# Mutating a nanobody against a Bacillota dehydrogenase

The target is an NAD(FAD)-dependent dehydrogenase from Bacillota, possibly just one domain of it: MTKERKLTCIVCPVGCGIKLTYDADRREILSVTGNQCKRGAAYAADEVFAPKRVLTTTVRVEDGFLPVVPVRTAQPIPKEKIWDALKELAALQIKAPVAYHQVICPDVAGTGVAVIAERPLPAETEEKAG

The starting nanobody, numbered sequentially like the target, is: QVQLVESGGGSVQAGGSLRLSCAASGVTDNIDPMGWFRQAPGKQREFVAAIEVGDGTPYYADSVKGRFTITRDNAKNTMYLQMDSLKPEDTAVYYCNALWLDDEGGYHVYWGQGTQVTVSS

Computed backbone of the complex, before any changes:
């Protein structure tokens, strides 16, 4: 089945508006227009047939100033791995303090991509009982 | 951008049933999928169930298959978890979540605040 899709190329600063037509059943690109270079055409094909996404979530932190820290995948991971990555990260509990860009998981969902902390999180100092 | 509010938690005897709701509000157009996790005291937060918003395909953890049913009302932006044949080990705080796809192709996970489920023997 022939389908049409519009994308903004993010490969370079030009930011080309790309229009592509593809055969979804054969997984084949039929036409690409609007790209300024061949890398834009390759980007469009990857987005349609092998989409990758950054995953941003929180991970539970023991003894932290806050109970969770924001984390993200250091690079985009395959879209079909997003849920597996979420399941893995949702189960984690790490201990404060957490450093900026600390590696939380070095190989999330078997992708070879690390998950890193987006912010530091200091350990909670003891609070006086009231 | 997205708020999730759980309701329907409570106390029930073993063998009983509860129905949890998760209402989504805010910028909900790009949510897919939604799901439930739970966390018992002293344990890791674990996956319970998820549903694809587009076609309604459900997924379940092995520990709840056949006892729990996840559904979604697209018009109300509300997800439900019907929990039957409840066991004491189902006692936990239940959290709903949703994945929101941004304009740059990244997924952001939103979590609810949780609702307590207590199953007495």
């Amino acid at each position: 089945m022939t389908k049409e899709r519009k994308l903004t190329c993010i490969v370079c600063p030009v930011g080309c508006g790309i229009k592509l037509t593809y055969d979804a059943d054969r997984r084949e690109i039929l036409s690409v227009t609007g790209n300024q270079c061949k890398r834009g055409a390759a980007y469009a094909a990857d987005e349609v047939f092998a989409p990758k996404r950054v995953l941003t979530t929180t991970v539970r932190v023991e003894d932290g100033f806050l109970p969770v820290v924001p984390v993200r995948t250091a690079q985009p991971i395959p879209k079909e791995k997003i849920w597996d990555a979420l399941k893995e990260l949702a189960a984690l509990q790490i201990k404060a303090p957490v450093a900026y860009h600390q590696v939380i998981c070095p190989d999330v969902a078997g992708t070879g991509v690390a998950v890193i902390a987006e912010r530091p999180l200091p350990a909670e100092t003891e609070e006086k009982a009231g | 951008q997205v708020q999730l509010v759980e309701s329907g938690g409570g106390s029930v005897q073993a063998g009983g049933s509860l129905r949890l709701s998760c209402a989504a509000s805010g910028v909900t157009d790009n949510i897919d999928p939604m799901g439930w996790f739970r966390q018992a005291p002293g344990k890791q937060r674990e996956f319970v169930a998820a549903i694809e918003v587009g076609d309604g395909t459900p997924y379940y953890a092995d520990s709840v298959k056949g006892r729990f049913t996840i559904t979604r009302d697209n018009a109300k932006n509300t997800m439900y978890l019907q929990m039957d044949s409840l066991k004491p080990e189902d006692t936990a705080v239940y959290y709903c979540n949703a994945l929101w796809l941004d304009d740059e192709g990244g997924y952001h996970v939103y979590w609810g605040q949780g609702t307590q489920v207590t199953v007495s023997s």

Every structure and effect described here comes from a computed prediction of the interface, and none is measured.

## 1. What does L101W do in CDR3?

L101W ranks far worse than the parent sequence, which for now is the starting design. The nanobody's Leu101 only grazes the target's Arg53, and with tryptophan there the complex cannot be placed reliably. The bulky indole may be hard to accommodate in the loop, but one faint contact does not explain so large a drop.

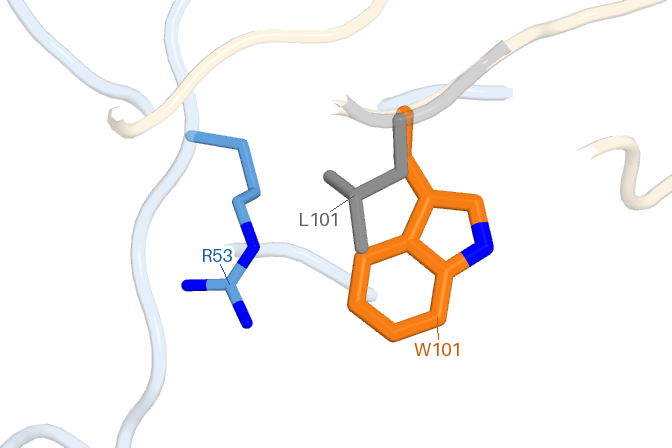
L101W is laid onto the parent's pose beside target Arg53, with the old side chain gray, the new one orange and target residues blue. Here and below, any dashes link polar atoms that lie close in one sampled model; the description keeps to bonds found in a majority of the models.

## 2. How does L99N fare, two residues earlier?

Predicted affinity is much lower with L99N. The nanobody's Leu99 rests against Trp83, on a target helix, and the variant has no dependable pose. Asparagine is close to leucine in size but ends in a polar amide, so it is probably a poor partner for this hydrophobic surface.

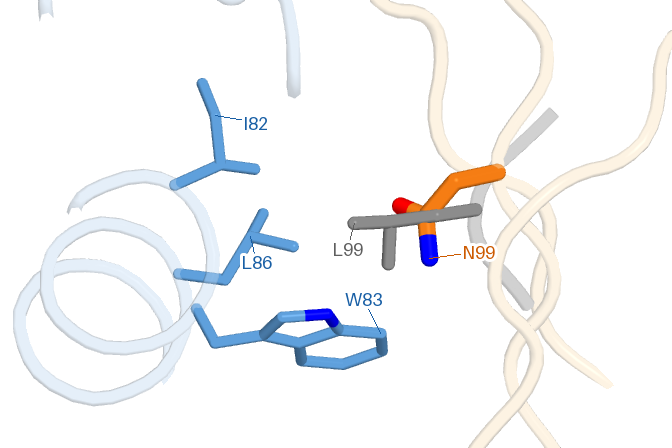
L99N is shown with target Ile82, Trp83 and Leu86.

## 3. What about Y107N, further along CDR3?

Y107N scores far below the parent sequence. The nanobody's Tyr107 does two jobs: its side chain lies against the target's Arg53 and Ile82, while its backbone hydrogen-bonds to the backbone of target Val54 and Thr56. The variant yields no trustworthy arrangement. Since asparagine could still make those backbone bonds, the likelier loss is the nonpolar surface of the ring.

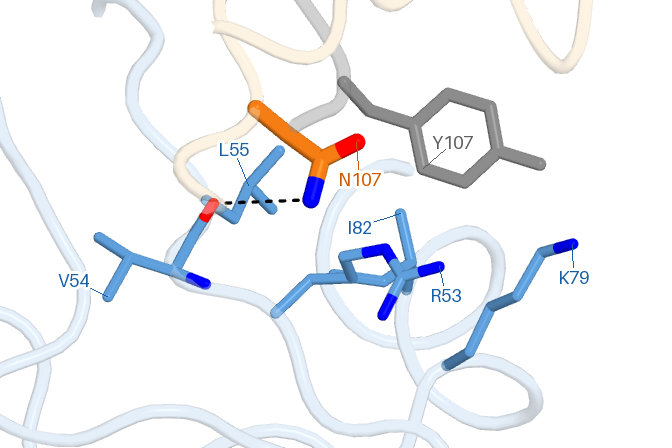
Y107N appears among target Arg53, Val54, Leu55, Lys79 and Ile82.

## 4. And Y107T at the same position?

Y107T also comes out far behind in the prediction, again with its placement uncertain. Threonine branches at the beta carbon, which generally suits an extended backbone, but it is short and carries a hydroxyl. It may be too polar to replace tyrosine against the target's Ile82 and the aliphatic stem of Arg53.

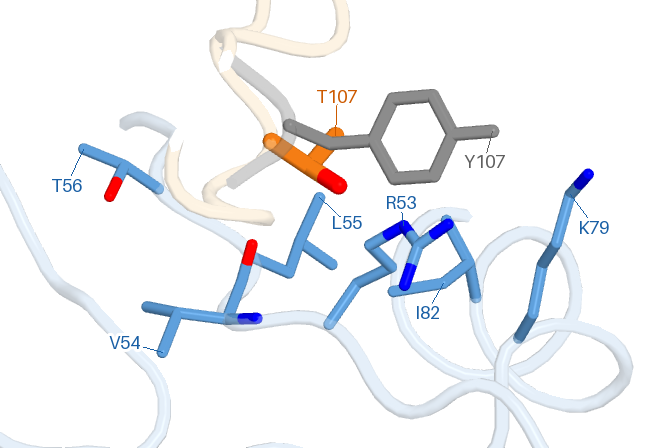
Y107T is overlaid on the parent's pose near target Arg53, Val54, Thr56 and Ile82.

## 5. What follows from V109P, near the end of CDR3?

With V109P, the design ranks far worse. The nanobody's Val109 touches target Thr57 and Leu86 and pairs its backbone with that of Thr56, in a target strand. Proline has no backbone NH to donate, so it plausibly disrupts this pairing, although the variant's pose is too uncertain to show that.

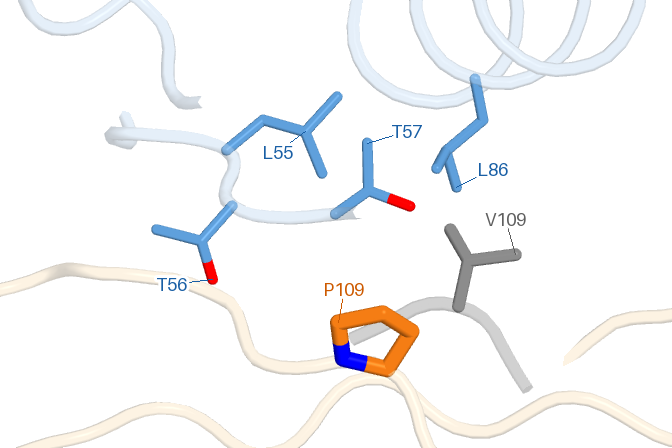
V109P is drawn with target Leu55, Thr56, Thr57 and Leu86.

## 6. What happens when G106N adds a side chain to CDR3?

G106N scores above the parent sequence and takes its place. Glycine hardly reaches the target's Val54, whereas the nanobody's new Asn106 sits against that residue and hydrogen-bonds to its backbone. In the nanobody framework, Tyr95 also gains a hydrogen bond to target Arg60. The improvement may come largely from filling a spot that glycine leaves vacant.

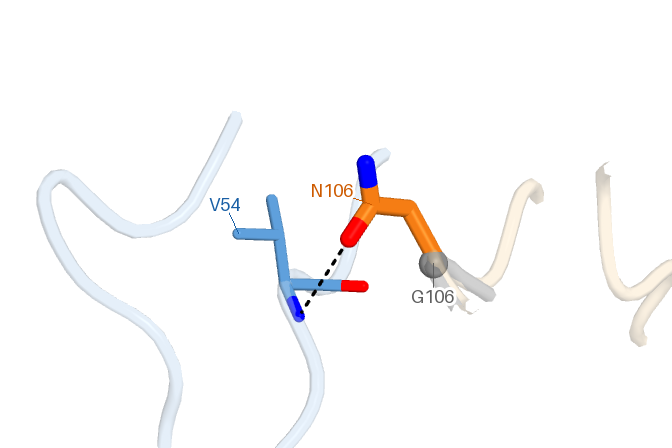
G106N is shown next to target Val54.

## 7. How does N97K behave at the base of CDR3?

The predicted affinity of N97K is far lower than that of the new parent sequence. The nanobody's Asn97 makes only glancing contact with target Trp83 and Leu86, and with lysine no reliable pose emerges. A longer side chain may crowd this spot, and a charge would be costly to bury beside two hydrophobic residues.

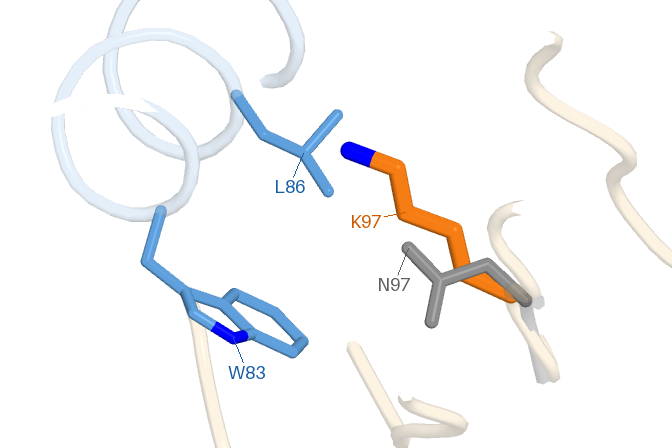
N97K is superimposed on the parent's pose by target Trp83 and Leu86.

## 8. What does L99E make of CDR3 position 99?

L99E comes out far behind in the prediction. In this parent sequence, the nanobody's Leu99 just brushes target Ile82 and Leu86, yet replacing it with glutamate leaves the complex without a settled arrangement. Together with round 2, this suggests that the position needs nonpolar character even when its contacts look light.

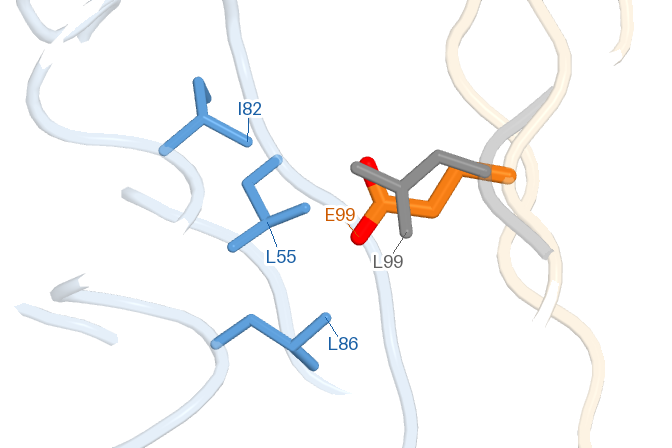
L99E is placed on the parent's pose near target Leu55, Ile82 and Leu86.

## 9. What comes of shortening a CDR3 side chain with V109A?

V109A ranks better and joins G106N in the parent sequence. Alanine keeps the backbone bond to target Thr56 and the contact with Thr57. It gives up valine's contact with target Leu86, which the nanobody's Leu99 now takes up. A smaller side chain may let its neighbours settle closer, and unlike proline it retains the backbone NH.

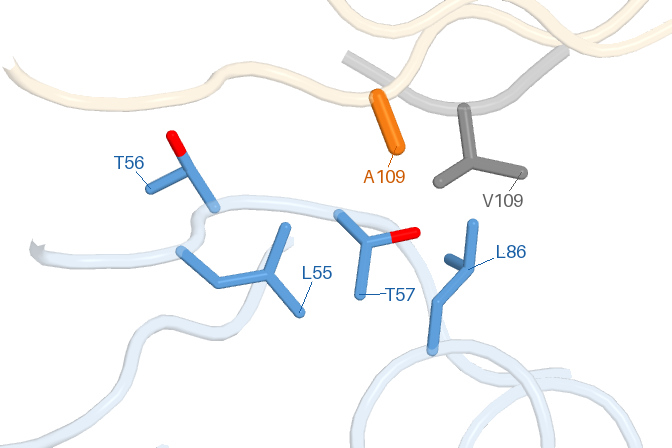
V109A is seen with target Leu55, Thr56, Thr57 and Leu86.

## 10. What does P58T do over in CDR2?

P58T scores about level with the parent sequence and is not kept. Neither proline nor threonine at nanobody position 58 touches the target consistently, which fits the lack of an effect.

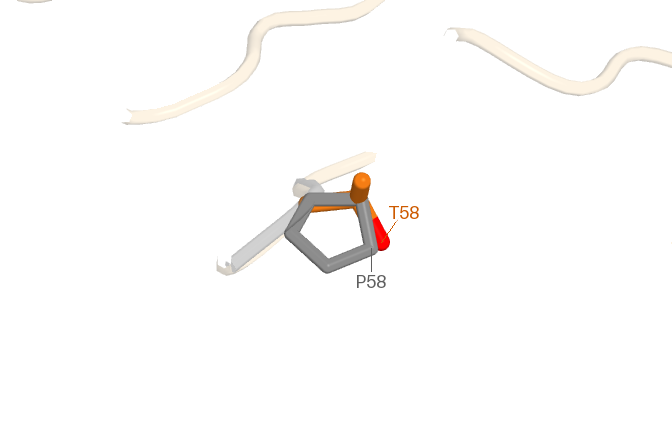
P58T is shown with no target residue close enough to draw.

## 11. How does P33A/N106G/A109P fare across CDR1 and CDR3?

P33A/N106G/A109P ranks far worse than the parent sequence. The nanobody's Ala33 still meets target Trp83, as proline does, but Gly106 loses the hydrogen bond and most of the contact with target Val54. Pro109 touches target Thr57 and Leu86 without making the backbone bond to Thr56.

Elsewhere, nanobody Asp32 gains salt bridges to target Arg53 and Lys79, and nanobody Glu52 reaches that lysine too. In the framework, Phe37 loses target Ala90 and Arg45 leaves target Arg60. The new charge pairs do not rescue the design. Rounds 5 and 6 make both CDR3 mutations plausible causes, though this round cannot divide the blame.

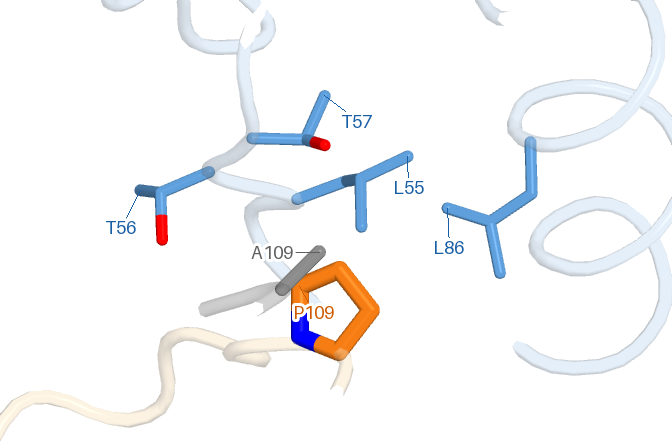
A109P is pictured with target Leu55, Thr56, Thr57 and Leu86.

## 12. What is the effect of Y107R in CDR3?

Predicted affinity is far lower for Y107R. The nanobody's Tyr107 now lies against target Arg53, Lys79 and Ile82. Arginine preserves the Ile82 contact and the backbone bonds to target Val54 and Thr56, but brings a positive charge close to Arg53 and Lys79. Repulsion is the likely cost, and intact backbone pairing is not enough to offset it.

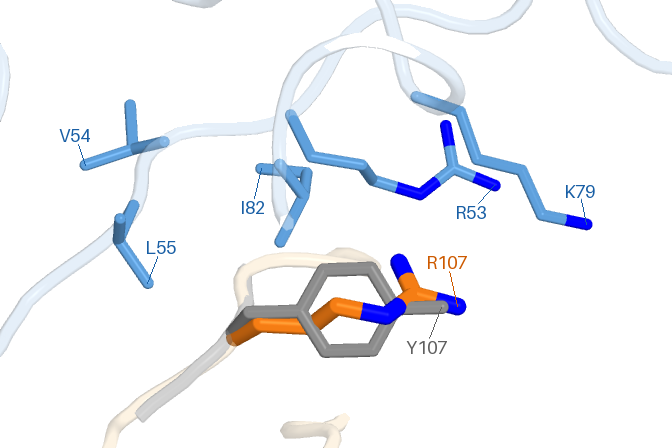
Y107R is displayed among target Arg53, Val54, Leu55, Lys79 and Ile82.

## 13. What does P33A/G105L/N106W bring to CDR1 and CDR3?

P33A/G105L/N106W comes out ahead in the prediction and becomes the parent sequence. The nanobody's Ala33 stays against target Trp83. Leu105 trades glycine's backbone hydrogen bond to target Arg53 for contact with both Arg53 and Ile10. Trp106 gives up asparagine's hydrogen bond but spreads across target Val54, Thr56 and Arg72.

Nearby, nanobody Leu99 gains target Ile82 and Ala109 reaches target Leu86, while nanobody His108 no longer rests against target Thr56. Broader nonpolar coverage may outweigh the two lost hydrogen bonds. None of the three mutations is tested alone, so the credit belongs to the set.

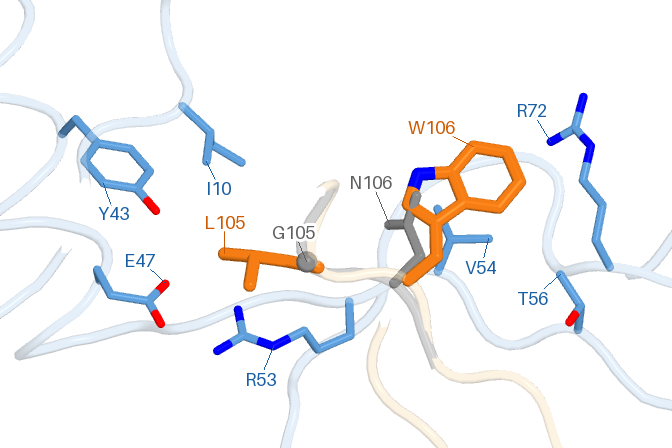
N106W and G105L are shown with target residues including Ile10, Arg53, Val54, Thr56 and Arg72.

## 14. Where does Y107V leave this version of CDR3?

Y107V ranks about the same as the parent sequence, so tyrosine stays. Valine keeps the contacts with target Arg53 and Leu55 and the backbone pairing with Val54 and Thr56, but falls short of Lys79 and Ile82. The nanobody's Ala109 swaps its packing against target Thr57 for a hydrogen bond, while its Arg45 and Leu99 each shed a contact.

An aromatic ring therefore seems dispensable here. Valine is nonpolar, unlike the asparagine, threonine and arginine tried earlier, which may explain the difference. Those were tested in other parent sequences, however, and the remodelled loop could simply be more forgiving.

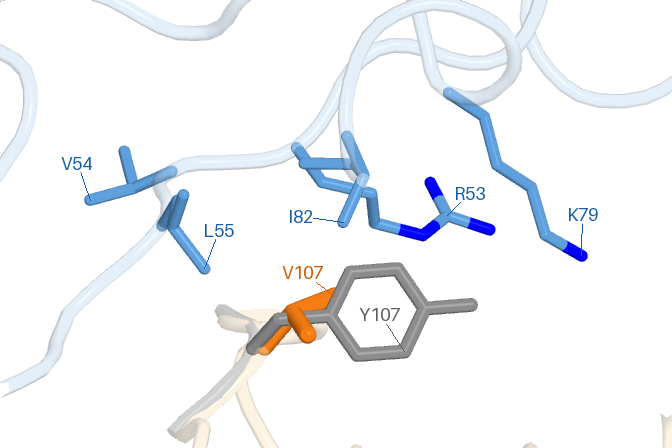
Y107V is drawn near target Arg53, Val54, Leu55, Lys79 and Ile82.

## 15. What results from A33T/G35T/L99N in CDR1 and CDR3?

A33T/G35T/L99N scores below the parent sequence. The nanobody's Thr33 loses alanine's contact with target Trp83, although Thr35 now meets that ring, which glycine scarcely reaches. Where Leu99 lies against target Ile82 and Trp83, Asn99 only skims Ile82 and Leu86.

Nanobody Phe37 also loses Trp83, and Arg45 and Tyr107 lose target Ala90 and Lys79, respectively, while Ala109 gains a hydrogen bond to target Thr57. Thinner hydrophobic cover on the helix is a reasonable explanation. L99N is suspect after round 2, but the threonines may contribute.

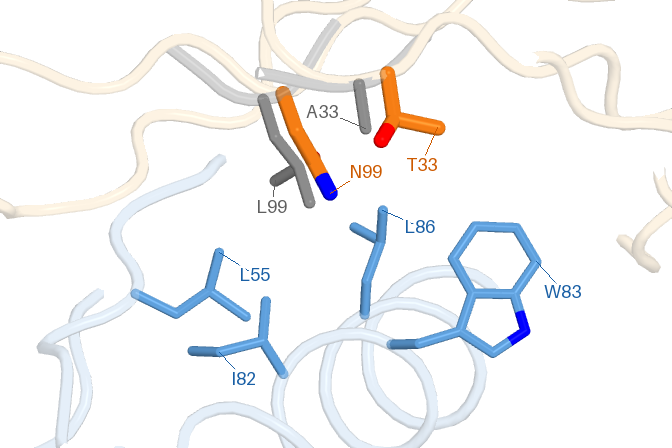
L99N and A33T appear with target Leu55, Ile82, Trp83 and Leu86.

## 16. How does N97Y play out at the base of CDR3?

With N97Y, predicted affinity is lower, and the parent sequence stands. Tyrosine makes firm contact with target Leu86, which asparagine only grazes. Yet the nanobody's Phe37 loses target Trp83, its Leu99 loses Ile82, and its Ala109 loses Leu86. The ring seems to win its contact by displacing its neighbours. As with lysine in round 7, a larger residue appears to fit poorly here.

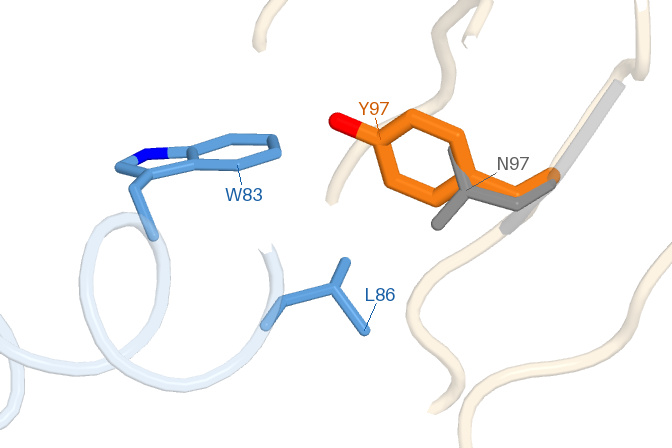
N97Y is shown beside target Trp83 and Leu86.

## What does this target want from a binder?

The best design is the one from round 13, which carries P33A/G105L/G106W/V109A relative to the start. It ranks far better than the starting design, and its interface is predicted with confidence.

Its sequence is: QVQLVESGGGSVQAGGSLRLSCAASGVTDNIDAMGWFRQAPGKQREFVAAIEVGDGTPYYADSVKGRFTITRDNAKNTMYLQMDSLKPEDTAVYYCNALWLDDELWYHAYWGQGTQVTVSS

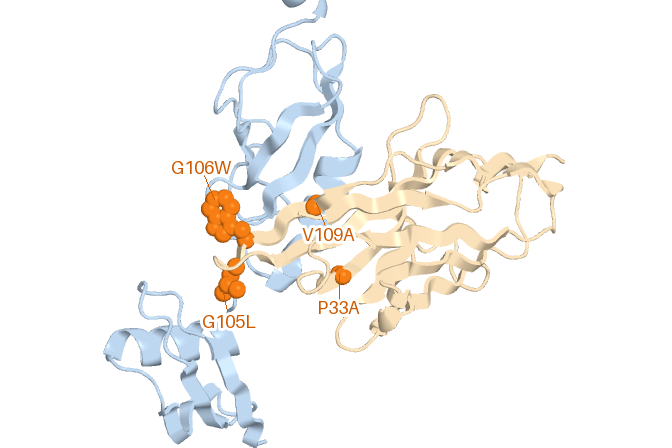
The whole final complex has the target in pale blue, the nanobody in pale orange and the side chains that differ from the start as orange spheres.

The predictions favor a CDR3 that pairs with the target's backbone, through nanobody Tyr107 to target Val54 and Thr56, and nanobody Ala109 to target Thr56. Position 107 does best with tyrosine or, in the final loop, valine. Position 109 prefers a small residue with a backbone NH. Just before this stretch, nanobody position 106 benefits from a side chain that reaches target Val54, and the best combination has Leu105 and Trp106 extending the contact to target Ile10 and Arg72.

They also favor nonpolar cover for the target helix bearing Ile82, Trp83, Leu86 and Ala90. Nanobody Ala33, Phe37, Phe47, Ala50 and Leu99 surround target Trp83, and nanobody Trp111 lies against target Leu86 and Ala90. Nanobody Gln39 and Tyr95 add hydrogen bonds to target Arg60, though neither is tested by mutation.

On the nanobody, the predictions argue against polar or charged residues at 99 and 107, including a positive charge beside the target's Arg53 and Lys79. They also disfavor proline at 109, larger side chains at 97 and tryptophan at 101.